# Editing a nanobody against an Entotheonella toxin

The target is a toxin from Entotheonella, or possibly one domain of it.

Target sequence: MRLDYSYDDQKGAELRQRRNVGFEDVVRVFFKTHYWELRNDNPEQYLAIGELDDHFWSIVYEEWEDELGELLWLITFWPSTPREVERYYKYVYGE

Starting nanobody: QVQLQESGGGLVQAGGSLRLSCAASGTISSRDVMGWYRQAPGKQREWVAGIFSSGRTYYADFVKGRFTISRDNAKNTVFLQMNSLKPEDTAVYYCNRVRLSPSDPDDPWGKGTQVTVSS

Backbone model:
């Protein structure tokens, strides 16, 4: 009985090398107030936007379910663009 | 909807320790992700620590190894062990379930428990 996350190891290594942070760091966004939206519906993929230590991160993920519970499959992340940060503020603080 | 009750706060000198507890009035699934949050006067509520259903734990950078989140599934209770407390840790502390899916309902915040750290 578990709710957790996972990601492709090679992608994780590439992102950690390039951005000096990894999936295991940015997943903390999900504990904080964050904005999310449907990014794609075949397959279903979501974009989450949230702040972590004065930086905004955009994370693409899918929701998976197995016998042990829900699993967040993390696909990629990047430093949020100004437009993405604007969407976060509009959602969190109103229009 | 689950109602949560925080306890264990109090007045403590800098360098001291406190153990906070979060009890649920309903059944919290062992699959729920839980978090601790705090709010100081005049500031926005901020995340402190989180625990996934797998037992993986995460902390805000300001914690710097001083706090430990844990859970006791048999008692439906989540804990925050706070060591090496500093005056800037003074705040009302809250627990809540973490929303990981757009379809998850928001739970209301509890009253929290006051932690006051004197210098």
């Amino acid at each position: 009985m578990r709710l957790d996350y996972s990601y492709d190891d090679q992608k994780g290594a590439e992102l950690r090398q390039r951005r000096n942070v990894g999936f295991e760091d940015v997943v903390r966004v999900f504990f904080k107030t964050h904005y999310w939206e449907l990014r794609n519906d075949n397959p279903e993929q979501y974009l989450a936007i949230g702040e972590l230590d004065d930086h905004f991160w955009s994370i693409v993920y899918e929701e998976w379910e197995d016998e042990l519970g829900e699993l967040l499959w993390l696909i990629t992340f990047w430093p949020s663009t100004p437009r993405e940060v604007e969407r976060y503020y509009k959602y969190v603080y109103g229009e | 909807q689950v109602q949560l009750q925080e306890s264990g706060g109090g007045l403590v000198q800098a360098g001291g320790s406190l153990r906070l507890s979060c009890a649920a009035s309903g059944t919290i699934s062992s699959r729920d992700v839980m978090g601790w949050y705090r709010q100081a006067p005049g500031k926005q509520r901020e995340w402190v620590a989180g625990i996934f259903s797998s037992g993986r734990t995460y902390y805000a950078d300001f914690v710097k190894g001083r706090f430990t989140i844990s859970r006791d599934n048999a008692k439906n209770t989540v804990f925050l062990q706070m060591n090496s407390l500093k005056p800037e840790d003074t705040a009302v502390y809250y627990c809540n379930r973490v929303r990981l899916s757009p379809s998850d309902p928001d739970d209301p915040w509890g009253k929290g428990t006051q932690v006051t750290v004197s210098s």

The target's site spans a strand bearing Asp4 and Tyr5, a helix bearing Val27, Arg28, Phe30 and Phe31, and further strands bearing Trp36, Glu63, Glu70 and Leu72. Numbering is sequential along each chain, not by an antibody scheme. All structures and outcomes here are model predictions, plausible but untested by experiment.

## Pro102His

Problem: The binder's Pro102, in CDR3, rests against target Trp36 and Tyr46. What does histidine do here?

Solution: It is expected to help, and this variant becomes the current lead. His102 keeps only Trp36, while binder Arg31 gains salt bridges to target Glu63 and Glu70. Replacing rigid proline may let the loops settle differently.

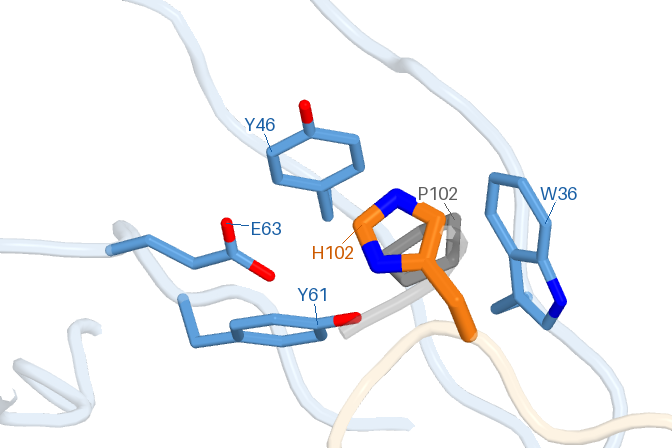
Pro102His near target Trp36 and Tyr46, with the old side chain gray, the new one orange and target residues blue. The close-ups each come from a single predicted structure, whose polar contacts are dashed; the description keeps to bonds found in a majority of the models.

## Gly50Glu

Problem: Gly50, in CDR2, grazes target Phe31. How does glutamate fare?

Solution: It is expected to hurt badly, and the model finds no reliable binding arrangement. A charged side chain probably fits poorly against this hydrophobic ring.

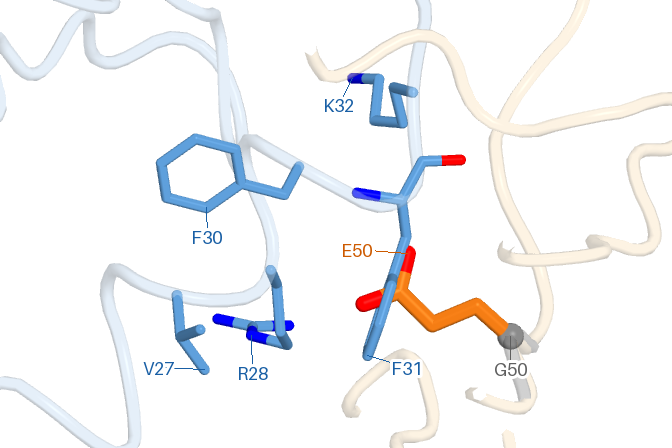
Gly50Glu with target Phe30, Phe31 and Lys32.

## Ser30Asn

Problem: Ser30, in CDR1, lies just within reach of target Leu3 and Glu70. Does asparagine matter?

Solution: Little change is expected, so the current lead stays. Asn30 only skims target Gly69 and Glu70, suggesting a peripheral position.

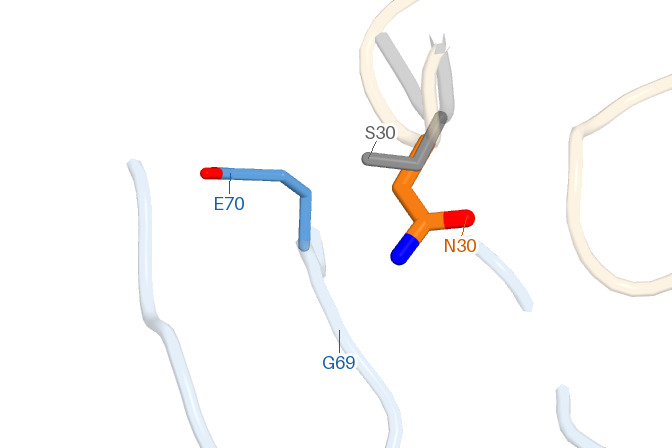
Ser30Asn with target Gly69 and Glu70.

## Ser101Thr

Problem: Ser101, in CDR3, hydrogen-bonds to target Glu63. What follows from adding a methyl group?

Solution: The predicted effect is neutral. Threonine keeps that bond and adds contact with target Tyr61, but CDR2 loses contacts with the target's first strand, perhaps cancelling the gain.

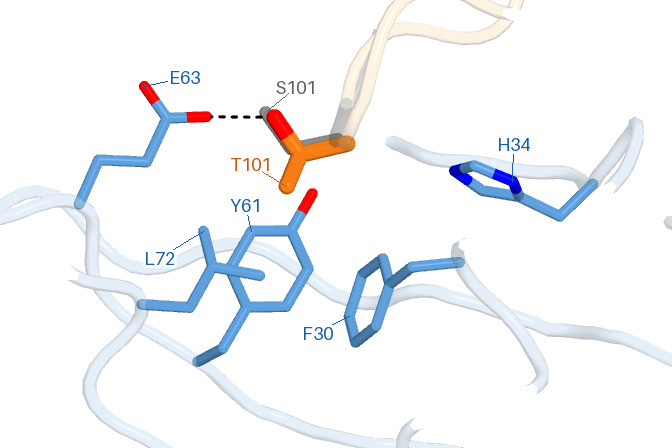
Ser101Thr with target Tyr61 and Glu63.

## Tyr58Arg

Problem: Tyr58, in CDR2, hydrogen-bonds to target Tyr5 and lies against Tyr5, Val27 and Phe31. Can arginine take its place?

Solution: This edit is expected to hurt severely, leaving no dependable model of the complex. A long, positive side chain may be unwelcome among hydrophobic groups and near target Arg28.

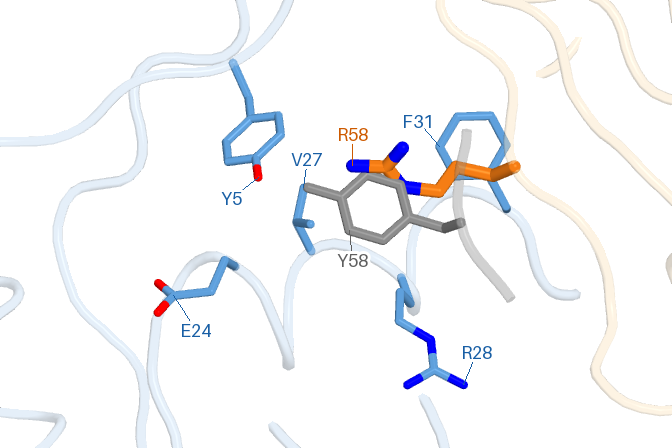
Tyr58Arg with target Tyr5, Val27, Arg28 and Phe31.

## Phe52Asn

Problem: Phe52, in CDR2, touches target Leu3, Tyr5, Val27 and Phe31. What happens with a small polar replacement?

Solution: The variant is expected to fare about as well as the current lead. The binder shifts, and Asn52 hydrogen-bonds to target Asp4 and the Leu3 backbone, which may offset the lost aromatic packing.

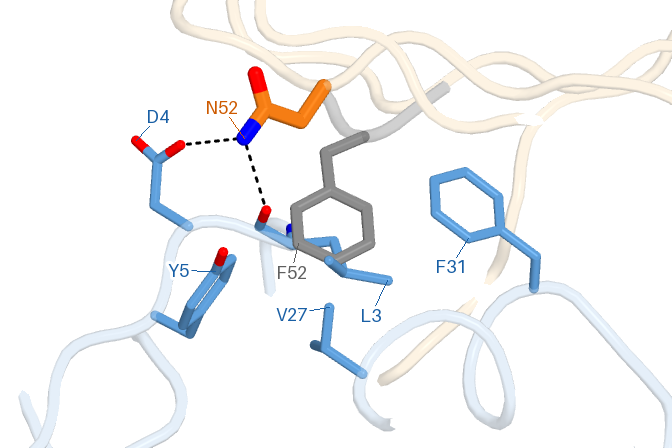
Phe52Asn with target Leu3, Asp4, Tyr5 and Phe31.

## Ser54Thr

Problem: Ser54, in CDR2, touches target Arg2 and Asp4 and hydrogen-bonds to the Leu3 backbone. How does threonine compare?

Solution: No real difference is expected. Thr54 bonds to Asp4 instead, so a small hydroxyl-bearing residue seems able to find either partner.

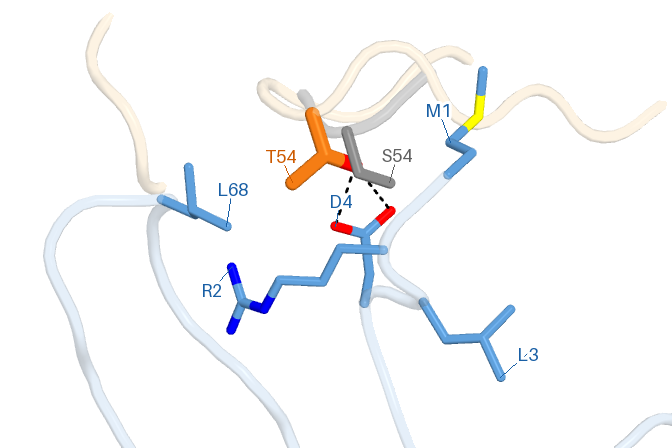
Ser54Thr with target Arg2, Leu3 and Asp4.

## Asp104Met

Problem: Asp104, in CDR3, brushes target Tyr91. What does trading its charge for methionine do?

Solution: The prediction is essentially unchanged. The binder repositions, but Met104 scarcely reaches target Glu70, so this side chain probably contributes little.

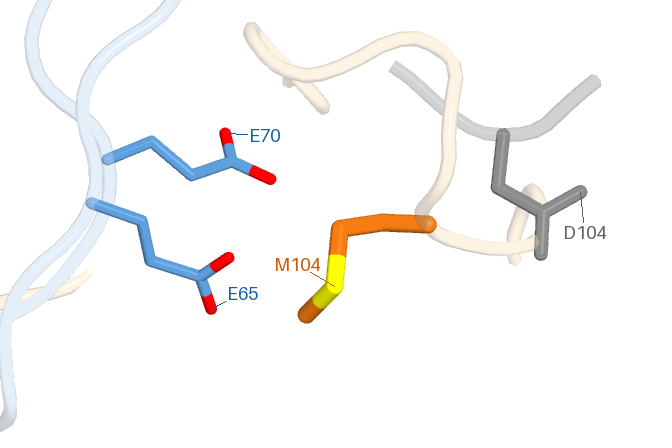
Asp104Met with target Glu65 and Glu70.

## Tyr58Ala

Problem: Tyr58 still bonds to target Tyr5 and touches Val27 and Phe31. What if it is cut back to alanine?

Solution: This is expected to help greatly, and the current lead now carries His102 and Ala58. Alanine sits against target Arg28 and Phe31, and the backbone of binder Tyr59 gains a hydrogen bond to Arg28. Removing the ring probably lets this strand approach the target helix.

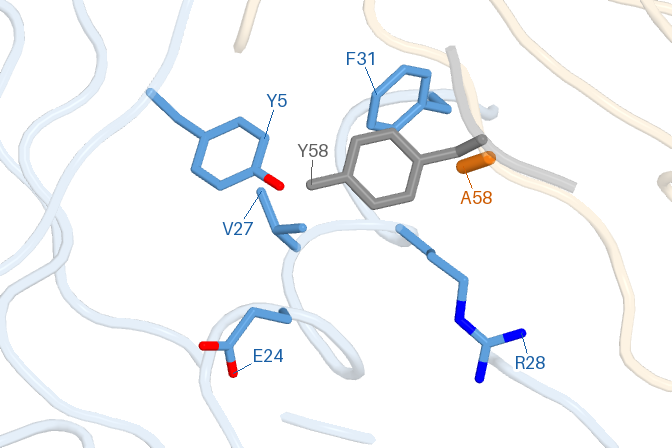
Tyr58Ala with target Tyr5, Arg28 and Phe31.

## Ser54Asp

Problem: Ser54 bonds to the target's Leu3 backbone, beside Arg2 and Asp4. How does a negative charge fare?

Solution: Aspartate is expected to hurt substantially. Although it forms backbone-mediated bonds with Asp4, it brings two negative charges together, and their repulsion is the likely cost.

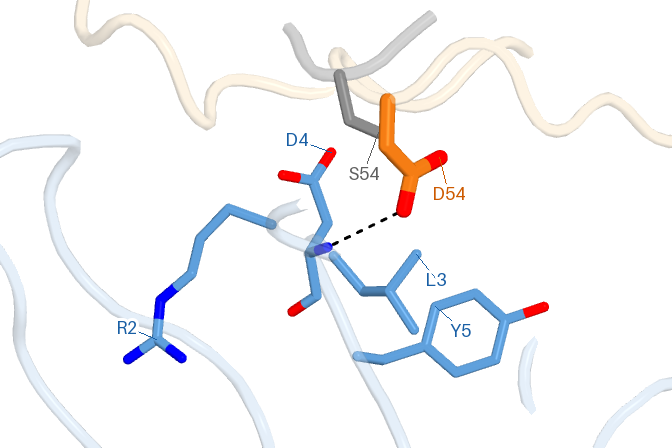
Ser54Asp with target Arg2, Leu3 and Asp4.

## Ala58Met

Problem: Ala58 nestles against target Arg28 and Phe31. What does a longer hydrophobic side chain bring?

Solution: Methionine is expected to hurt a great deal. It reaches target Val27, but binder Tyr59 and Asp61 lose their bonds to Arg28. Alanine outperforms tyrosine, arginine and methionine, which points to size as the constraint.

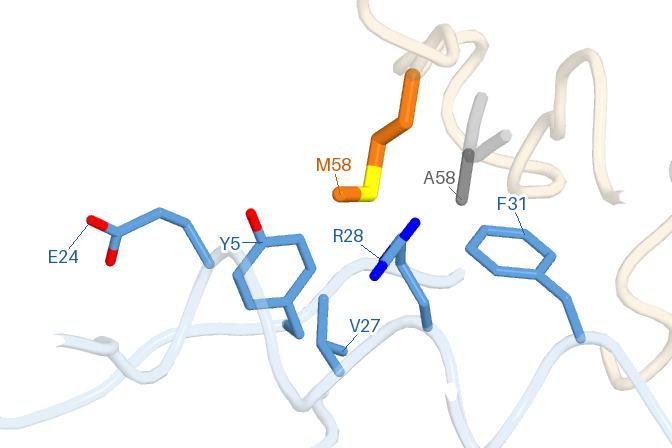
Ala58Met with target Val27, Arg28 and Phe31.

## Gly50Val

Problem: Gly50 makes only glancing contact with target Phe31. What about an uncharged, branched side chain?

Solution: Valine is expected to hurt. It presses against Phe31, and the binder moves. Together with the glutamate result, this suggests that the ring needs the room glycine leaves.

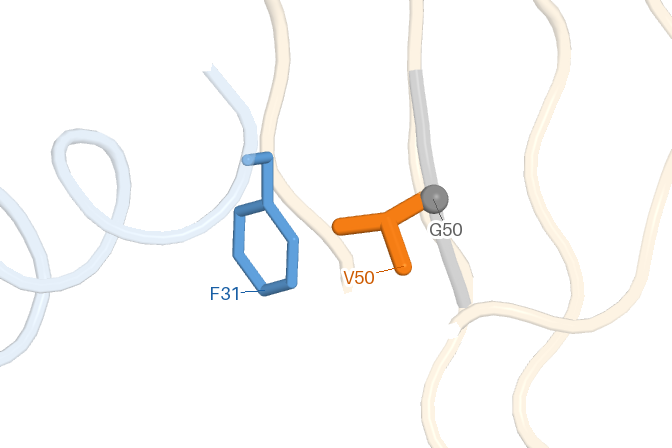
Gly50Val with target Phe31.

## Leu100Gly

Problem: Leu100, in CDR3, lies against target Leu3 and Leu72. What happens without its side chain?

Solution: The edit is expected to hurt sharply, and no trustworthy bound arrangement emerges. Glycine probably removes a hydrophobic anchor and may loosen the loop.

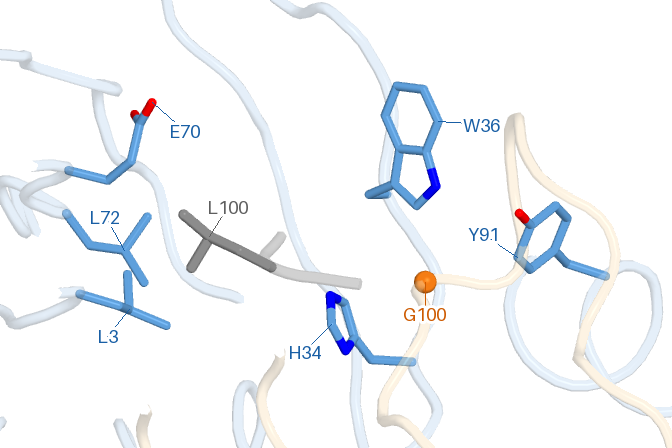
Leu100Gly with target Leu3, Trp36 and Leu72.

## Ser54Phe

Problem: Ser54 touches target Arg2 and Asp4 while bonding to Leu3. How does an aromatic ring do?

Solution: Phenylalanine is expected to hurt. It spreads over target Met1, Arg2 and Leu3, but the Leu3 hydrogen bonds go, as does one from binder Ser53. Packing apparently cannot replace them.

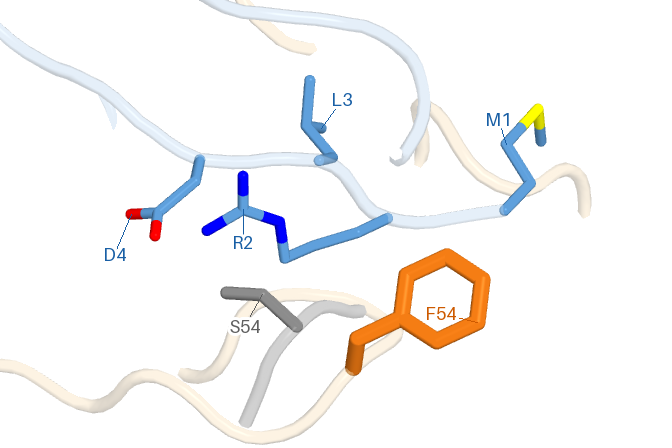
Ser54Phe with target Met1, Arg2 and Leu3.

## Phe52Tyr

Problem: Phe52 now contacts target Leu3, Asp4, Tyr5, Phe30 and Phe31. What does one added hydroxyl do?

Solution: It is expected to hurt markedly. The binder shifts, and Tyr52 loses Leu3 and Phe30. Since asparagine was tolerated in an earlier lead, extra length is a likelier cause than polarity alone.

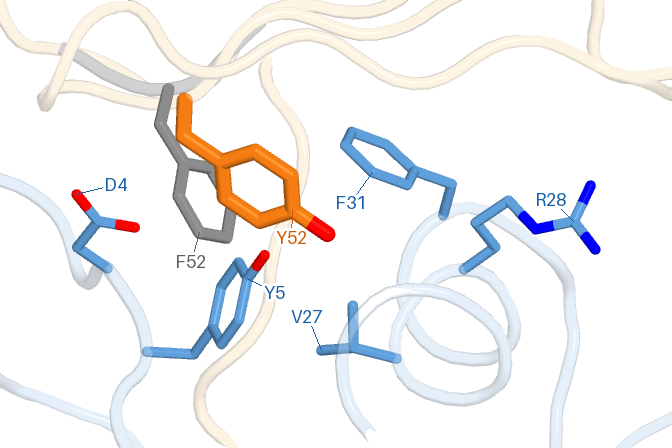
Phe52Tyr with target Asp4, Tyr5 and Phe31.

## Val98Pro

Problem: Val98, at the start of CDR3, touches target Lys32. How does proline fare?

Solution: Proline is expected to help and joins the current lead. The binder shifts, Pro98 meets target Phe31, and binder Tyr37 regains its hydrogen bond to that residue's backbone. Proline may steady the loop, though the contacts leave the cause uncertain.

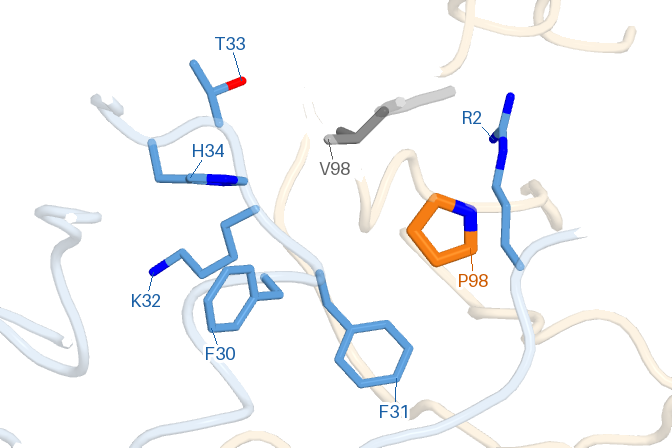
Val98Pro with target Phe31 and Lys32.

## The resulting design

The best design is Tyr58Ala + Val98Pro + Pro102His. It is predicted to be far better than the start, with a confidently modelled interface.

Final sequence: QVQLQESGGGLVQAGGSLRLSCAASGTISSRDVMGWYRQAPGKQREWVAGIFSSGRTAYADFVKGRFTISRDNAKNTVFLQMNSLKPEDTAVYYCNRPRLSHSDPDDPWGKGTQVTVSS

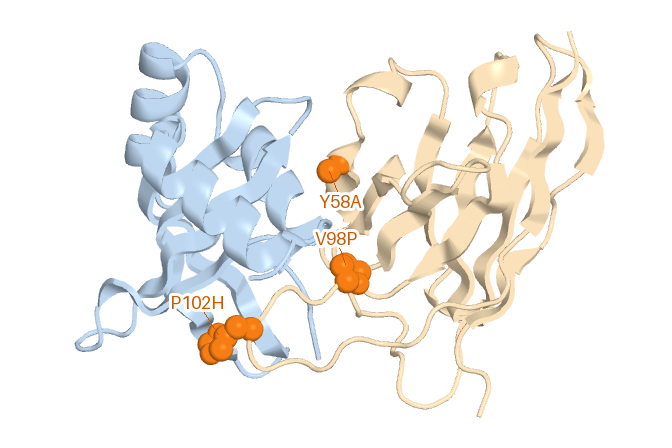
The final complex, with the target pale blue, the binder pale orange and side chains that differ from the start as orange spheres.

## What this target wants

The predictions favor a close fit around the target helix. Binder Val33, Trp47, Phe52 and Pro98 surround target Phe31, with glycine at 50 leaving room. Alanine at 58 appears to let binder Tyr59 and Asp61 engage target Arg28.

Along the target's first strand, the models favor small polar residues at binder 53 and 54, with Arg56 pairing with target Asp4. In CDR3, they favor hydrophobic Leu100 against target Phe30 and Leu72, a hydroxyl at 101 for Glu63, and His102 against Trp36.

Binder positions 30 and 104 look tolerant, and the salt bridges from binder Arg31 seem dispensable, since the best design lacks them. The predictions argue against added bulk at 50 or 58, tyrosine at 52, an acidic or aromatic residue at 54, and stripping the side chain from Leu100.